# Minibinder candidates against an actinomycetotal cyclic nucleotide-binding domain protein

## Starting design

The target was a cyclic nucleotide-binding domain-containing protein from Actinomycetota; the chain used may be one domain of it. The starting design was an 81-residue, four-helix minibinder. All effects on binding described here come from a computed interface score, and the structures are models too; nothing was measured in an experiment.

Target sequence: MARDAWLNHLAQVPLFAECDKKQLQQVAAATIEVNIDAGKVLVREGDPGHECFVILDGTASVVRKGENIATLGAGDVVGELAPLTGGNRTATVTAESAMDVLVIGQREFAGLLDEVPGLAVRVLQNLAHRMIELEELAFK

Starting binder sequence: MSLLERLERAFSRYIRLLRNYRASSRAARREAHREVLEAVEAIPPEQGRRALELLRRRFGGGPIGLRFLDAIVRAREERRN

Predicted starting complex, target first:
Amino acid sequence: MARDAWLNHLAQVPLFAECDKKQLQQVAAATIEVNIDAGKVLVREGDPGHECFVILDGTASVVRKGENIATLGAGDVVGELAPLTGGNRTATVTAESAMDVLVIGQREFAGLLDEVPGLAVRVLQNLAHRMIELEELAFK
Amino acid sequence: MSLLERLERAFSRYIRLLRNYRASSRAARREAHREVLEAVEAIPPEQGRRALELLRRRFGGGPIGLRFLDAIVRAREERRN
């Protein structure tokens, strides 16, 4: 019962919307759900990072070099390329509200990209839309 | 031109327009937006991982668009000054 409810919850996350049940089980096995208090820093610019976060509920700010460049909400991914790069965080992401997030390790996320068809394309789409939103904010 | 080459070219053009903010028109930037979205839409599921790796290599370590994020920060600072 509780596991089926969690799989249904994962299916509602846009990033996993086209996953079948077997794939959602792979996602569930690769992730943990964490509740985060408002004000808590999820990642800090300059720190090494080995995790990605998928926002299930709540909002977070994105600050780079002192500039607030985005607000993230449900369905957004924090650090989706860190597993592929092995590099340091490029922005500070801070919870603006209480949040629920999925935490995915670097190796687990890379594995999901290989095993869940279309996941990499959805990550790419999210990044492209984020770039356009950031441009709109910068050049209003 | 391959789908991946088209994607790289679209991202590169968009980032170049942002780096030349004062010389680029809004119309050119909006066209570059469209080209990025169209190139992304064209990527089939089986090429998604390679597309992400290509953009990572071409445009920076860290999150895709590291050079893009720096261009945005720079442009906001220039508008303020």

In the starting model, the binder lay mainly against the target's helices. Its helix 1 placed F11, Y14 and L18 along target residues M131, E135 and F139. Helix 2 added H33, L37 and V40 over I132, A128, H129, L124 and Q125. On helix 3, L52 and R56 sat against L81, L84, T85, A120 and L124, while R49 paired with the acidic D114. Helix 4 ran from I64, near target L127, past F68, at M131 and L134, to a charged end. There, binder D70 faced target R64 and K65, and binder R76 and R80 faced target E67.

## 1. L66S + D70E

The first candidate carried L66S and D70E, both on helix 4. Together they were predicted to be tolerated, and the template stayed as it was. L66 had rested on target T90; the smaller, polar S66 hardly reached T90 or R64. D70 had formed salt bridges with R64 and K65, and E70 kept only the one to R64. Nearby, binder L69 gained contact with I69, which may have offset part of the loss.

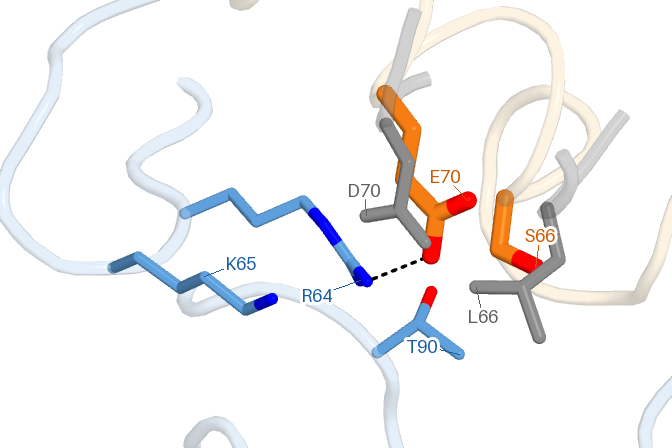
Close-up of L66S and D70E, with target residues R64, K65 and T90. Throughout, dashed lines are the polar contacts of just the one model drawn; the text goes by what most predictions agree on, which may be fewer bonds.

## 2. P44V

P44V changed a loop residue just before helix 3. The substitution was predicted to be severely damaging, so it was dropped. In the template, P44 made only slight contact with target V121. With V44 the model no longer placed the binder reliably, so there were no new contacts to read. Valine is also hydrophobic, so lost greasiness is an unlikely cause; proline's rigidity may have mattered to the loop.

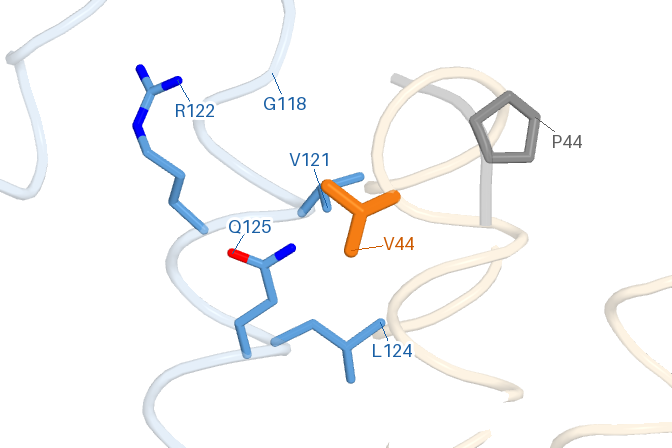
Close-up of P44V, laid onto the earlier design's pose, with target residues G118, V121, R122, L124 and Q125.

## 3. G48Q + G62L

This candidate replaced two glycines: G48 on helix 3 with glutamine, and G62 in the following loop with leucine. The pair was predicted to be severely damaging and was not kept. G48 had lain close to target A120 and V121, and G62 close to L81, each with only light contact. The model gave no trustworthy placement for the new side chains. Both substitutions add bulk where the template had none, a plausible cause, but the pair cannot show which one did the harm.

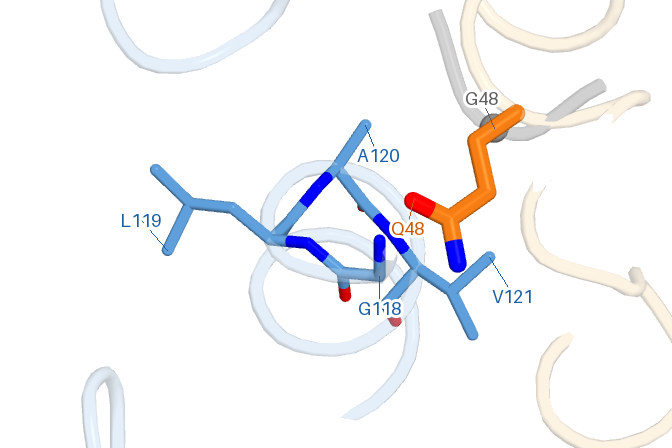
Close-up of G48Q, laid onto the earlier design's pose, with target residues G118, L119, A120 and V121.

## 4. R49Y + F68I

R49Y on helix 3 and F68I on helix 4 were tried together. The combination was predicted to be tolerated, with no gain to justify a new template. R49 had paired with D114, hydrogen-bonded to the backbone of A110 and packed on L113. Y49 gave up the charge pairing but still lay against L113 and D114. F68 had touched M131 and L134; I68 kept only M131. Binder V36 gained contact with M131, perhaps compensating in part.

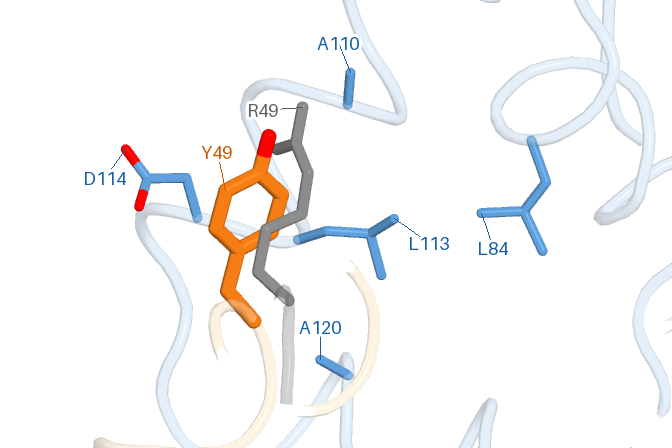
Close-up of R49Y, with target residues L84, A110, L113, D114 and A120.

## 5. H33K + D70W

H33K on helix 2 was joined by D70W on helix 4. This candidate was predicted to be damaging, and the template was retained. K33 still packed on I132 and gained a salt bridge with target E135. W70, however, lost both of D70's salt bridges, to R64 and K65, and leaned on L134 instead. The whole pose shifted, and F68 lost its contact with L134. Removing an acid that faced two basic residues is the likelier fault, although the two substitutions were not separated.

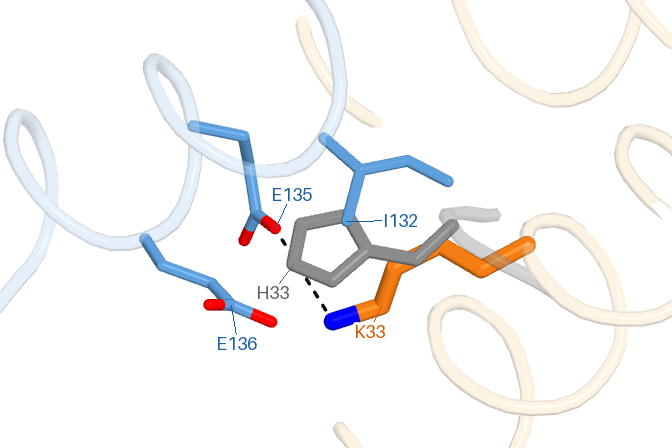
Close-up of H33K, with target residues I132, E135 and E136.

## 6. R79N

R79N shortened a side chain near the binder's C-terminal end. It was predicted to be tolerated, and R79 stayed in the template. The arginine had hydrogen-bonded to the backbone of F139 and K140 and packed on F139; N79 only grazed F139. Contacts from L18 to F139 and from R49 to L113 were lost as well. That so much could go without a predicted penalty suggests the long, charged side chain added little here.

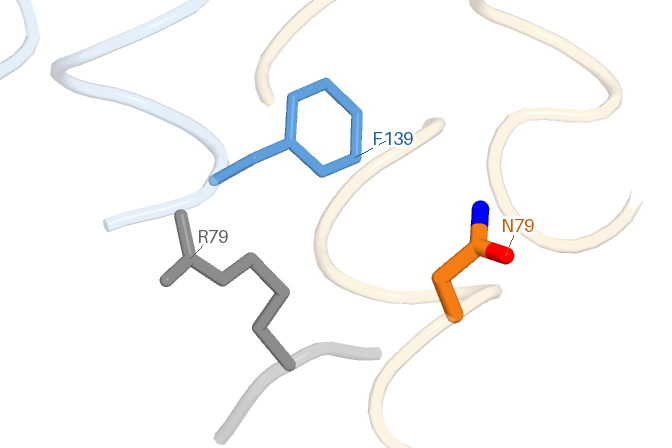
Close-up of R79N, with the old binder laid onto the new pose and target residue F139.

## 7. F68L

F68L replaced the aromatic ring at the middle of helix 4 with a smaller hydrophobic side chain. The prediction was damaging, so F68 remained. F68 had packed on both M131 and L134, whereas L68 reached only M131. Lost contact area is a reasonable suspect, but not a full account: I68 had lost L134 too, in the tolerated pair with R49Y.

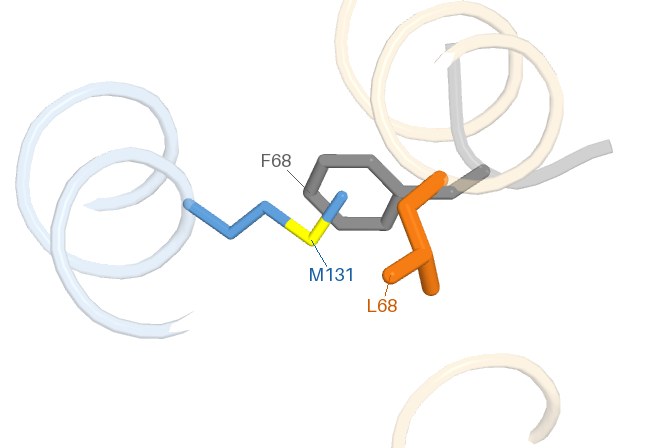
Close-up of F68L, with the old binder laid onto the new pose and target residue M131.

## 8. G65L + E77Q

G65L and E77Q both fell on helix 4, at its start and near its end. The pair was predicted to be advantageous, and both substitutions were carried into the template. E77 had sat close to target E67, two negative charges side by side. Q77 is neutral and lightly touched K65 and E67, so relief of that repulsion is a likely contributor. Residue 65 had no steady contact with the target before or after, and its share in the gain remains unknown.

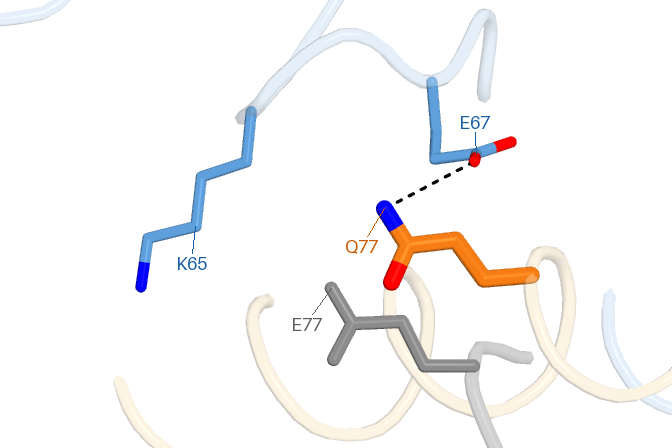
Close-up of E77Q, with target residues K65 and E67.

## 9. P45R

P45R put a long, basic side chain at the start of helix 3. It was predicted to be tolerated, and the template did not change. P45 had lightly touched G118 and V121. R45 did more: it packed on P117 and G118 and hydrogen-bonded to the backbone of P117. Yet I72 lost its contact with F139, which may be why the added contacts brought no predicted benefit.

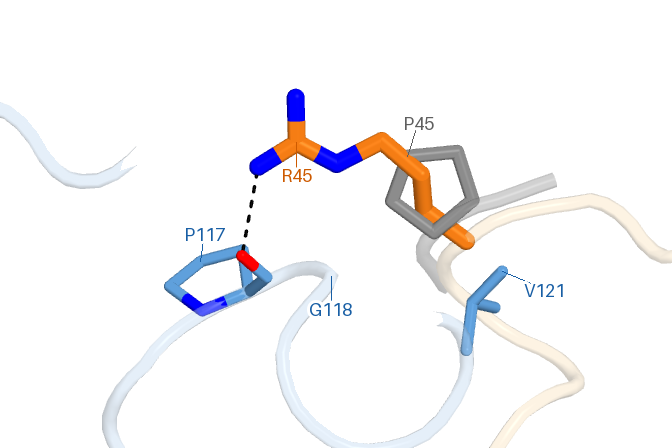
Close-up of P45R, with target residues P117, G118 and V121.

## 10. G48Y

G48Y placed a large aromatic residue at a helix 3 glycine, this time with no second substitution. It was predicted to be severely damaging and was rejected. G48 lay close to target A120 and V121, and with Y48 the model lost any dependable placement of the binder. The simplest inference is a lack of room for a bulky side chain. This also makes G48Q a credible culprit in the earlier pair with G62L, without clearing G62L.

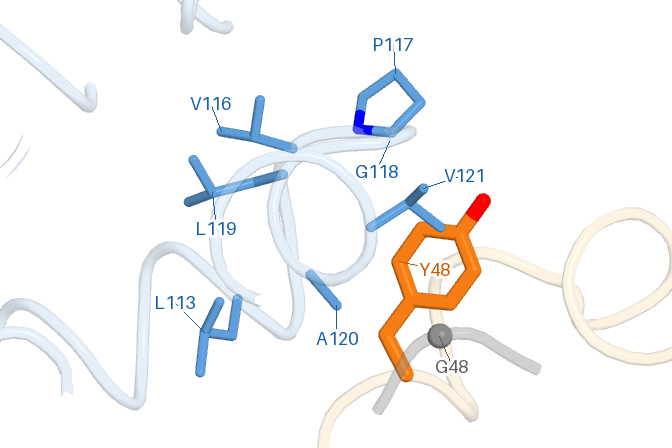
Close-up of G48Y, with target residues L113, V116, P117, G118, L119, A120 and V121.

## 11. L18Y + Y21I

This candidate changed L18 on helix 1 to tyrosine and Y21, in the loop after it, to isoleucine. Together the substitutions were predicted to be damaging, and neither was kept. Y18 still packed on E135 and gained a hydrogen bond to it, but Y14 lost its own hydrogen bond to the same residue. I21 kept F139 and lost E135. The new polar contact seems to have replaced an existing one rather than added to it.

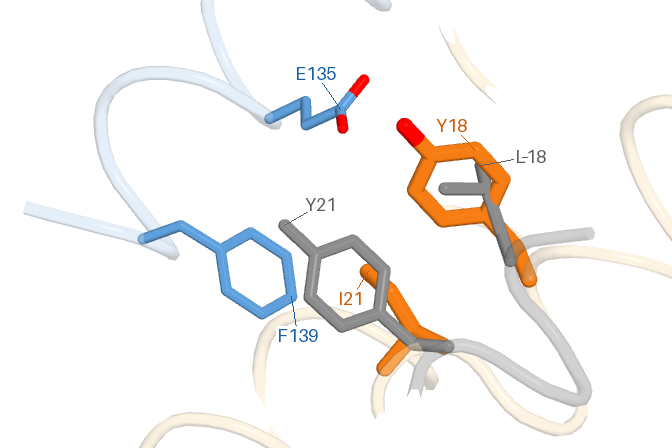
Close-up of L18Y and Y21I, with target residues E135 and F139.

## 12. G60L

G60L gave a side chain to a glycine at the end of helix 3. The substitution was predicted to be advantageous, and L60 joined the template. G60 had barely met T85, while L60 packed on L127 and M131. Binder I43 and L55 also gained contact with L124, and H33 gained a hydrogen bond to E136; R49 lost its hydrogen bond to the backbone of A110. A hydrophobic side chain filling space beside hydrophobic target residues would explain the result well.

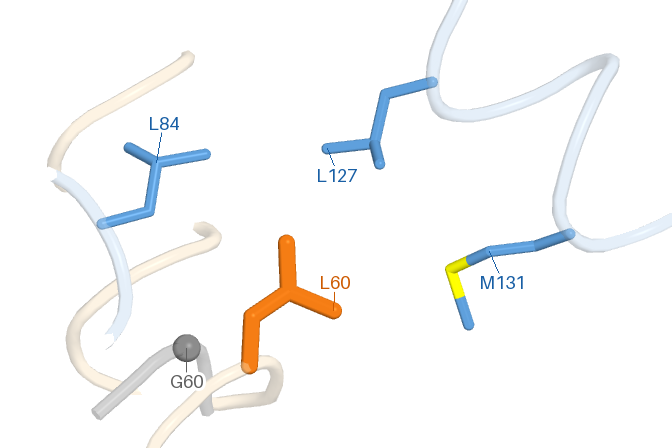
Close-up of G60L, with target residues L84, L127 and M131.

## 13. F68Q + R74E

F68Q and R74E, both on helix 4, were tested as a pair. The outcome was predicted to be severely damaging, and the template stood. F68 had packed on M131, L134 and E135; Q68 scarcely touched M131. H33 also lost its contacts with E136. R74 had no steady target contact, and neither did E74. A polar side chain is a poor replacement for an aromatic ring against M131 and L134, so F68Q is the likelier cause, though R74E cannot be excluded.

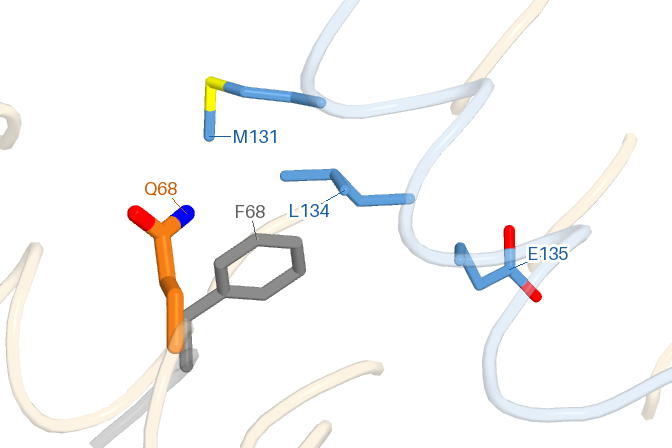
Close-up of F68Q, with target residues M131, L134 and E135.

## 14. D70E

D70E returned, now alone and on the newer template. It was predicted to be severely damaging, so D70 was kept. E70 held its salt bridge with R64 but lost the one to K65. Further away, H33 lost its hydrogen bond to E135 and Y21 lost one to the backbone of F139, while R30 gained a salt bridge with E136. The same loss at K65 had been tolerated beside L66S on the starting design, so these contacts do not explain the size of the drop.

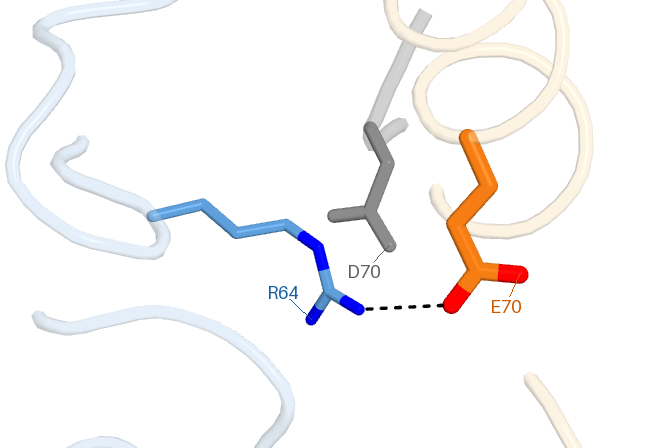
Close-up of D70E, with the old binder laid onto the new pose and target residue R64.

## 15. R56Q

R56Q exchanged a charged helix 3 side chain for a shorter, neutral one. It was predicted to be tolerated, and R56 stayed for the time being. R56 had packed on L84, whereas Q56 packed on the neighboring T85. One contact took the place of another, which fits the flat result. Evidently the arginine's positive charge was not essential here.

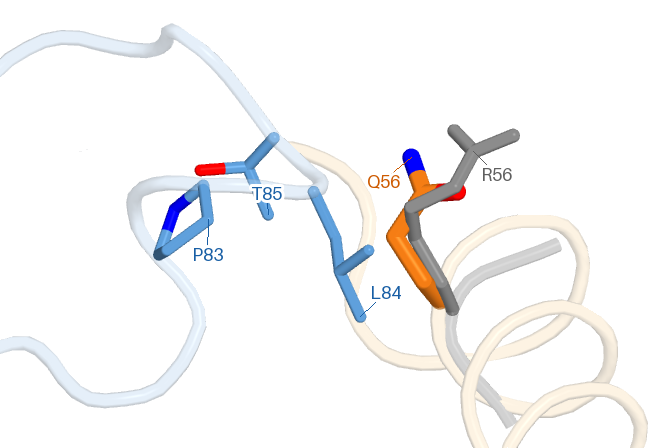
Close-up of R56Q, with target residues P83, L84 and T85.

## 16. R56V + A71E

R56V on helix 3 came with A71E on helix 4. The pair was predicted to be advantageous, and both substitutions entered the template. V56 packed on both L84 and T85, where R56 had met only L84. A compact hydrophobic side chain probably suits this spot better than a long charged one. Residue 71 just grazed F139 as alanine and as glutamate, so its contribution is unclear. Some contacts were lost, including L52 with L124 and L60 with L127.

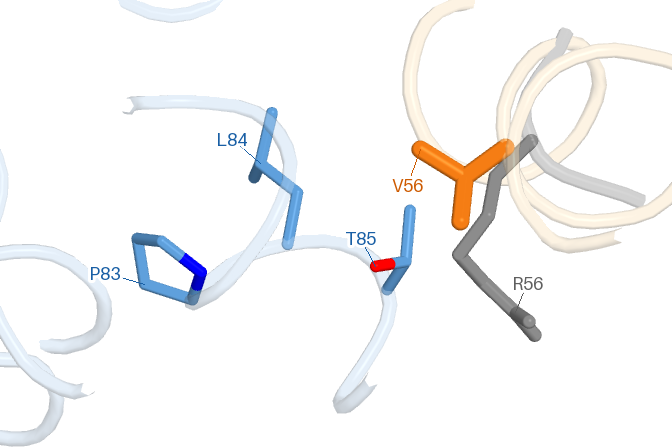
Close-up of R56V, with target residues P83, L84 and T85.

## 17. E71Y + R80V

E71Y and R80V both lay toward the end of helix 4. The candidate was predicted to be tolerated, leaving the template unchanged. Y71 grazed F139 much as E71 had. R80 had formed a salt bridge with target E67, and V80 made no steady contact at all. L65 gained contact with L81, a possible partial offset, so the pair does not prove the salt bridge worthless.

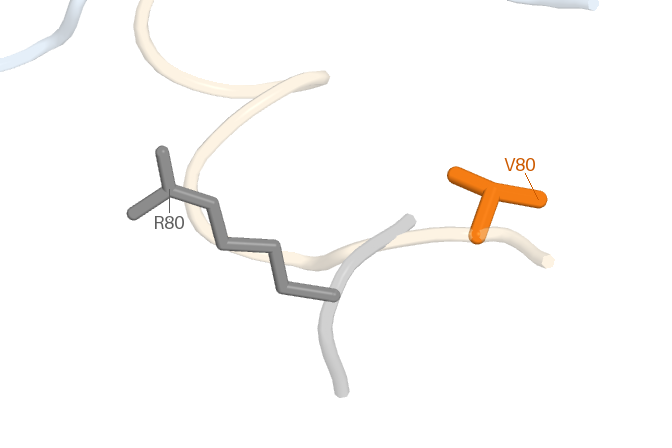
Close-up of R80V, with the old binder laid onto the new pose and no target residue close enough to be drawn.

## Final design

The best design was the template from candidate 16. It carried R56V, G60L, G65L, A71E and E77Q, and was predicted to bind far better than the starting design.

Final binder sequence: MSLLERLERAFSRYIRLLRNYRASSRAARREAHREVLEAVEAIPPEQGRRALELLVRRFLGGPILLRFLDEIVRARQERRN

In its model, L52, L55, V56 and L60 covered a hydrophobic stretch that included L81, L84 and L124. F68 sat on M131 and L134, while D70 bridged R64 and K65.

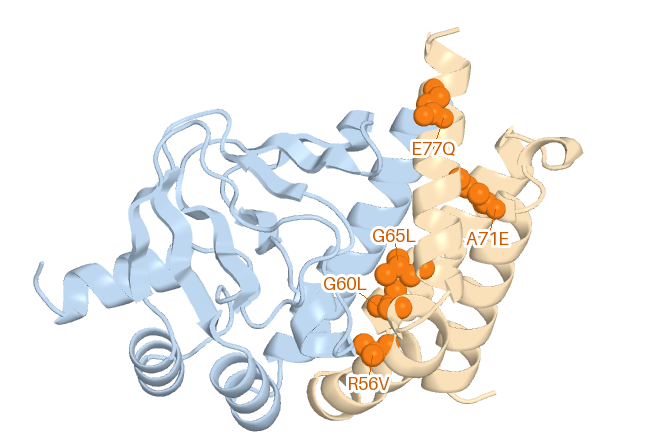
The whole final complex, with the target in pale blue, the binder in pale orange and the side chains that differ from the start as orange spheres.

## What this target wants from a binder

The predictions favor hydrophobic side chains on helix 3 where it faces L81, L84, T85, L124 and L127. Leucine at position 60 gave a gain on its own. Valine at 56 came with a gain, though alongside A71E, while glutamine there was merely neutral.

Position 68, against M131 and L134, favors phenylalanine. Leucine was worse, and glutamine far worse in a pair with R74E. Isoleucine passed only together with R49Y, so its own effect is unknown.

At the edge formed by R64 and K65, the predictions favor an acid at position 70, and aspartate is the safest choice. Glutamate gave conflicting results in different backgrounds, and tryptophan appeared only in a damaging pair. Close to E67, a negative charge is best avoided: neutral Q77 was part of an advantageous pair. R80 can pair with E67, but losing it was tolerated alongside E71Y.

Near A120 and V121, G48 should stay small, since both larger residues tried there came with a collapse of the predicted pose. P44 is also best left alone. Positions 45 and 79 look more forgiving, as P45R and R79N each changed contacts with little predicted effect. Extra contacts alone are therefore a weak guide; what counts is whether a side chain's size and charge suit its target neighbors without disturbing the rest of the interface.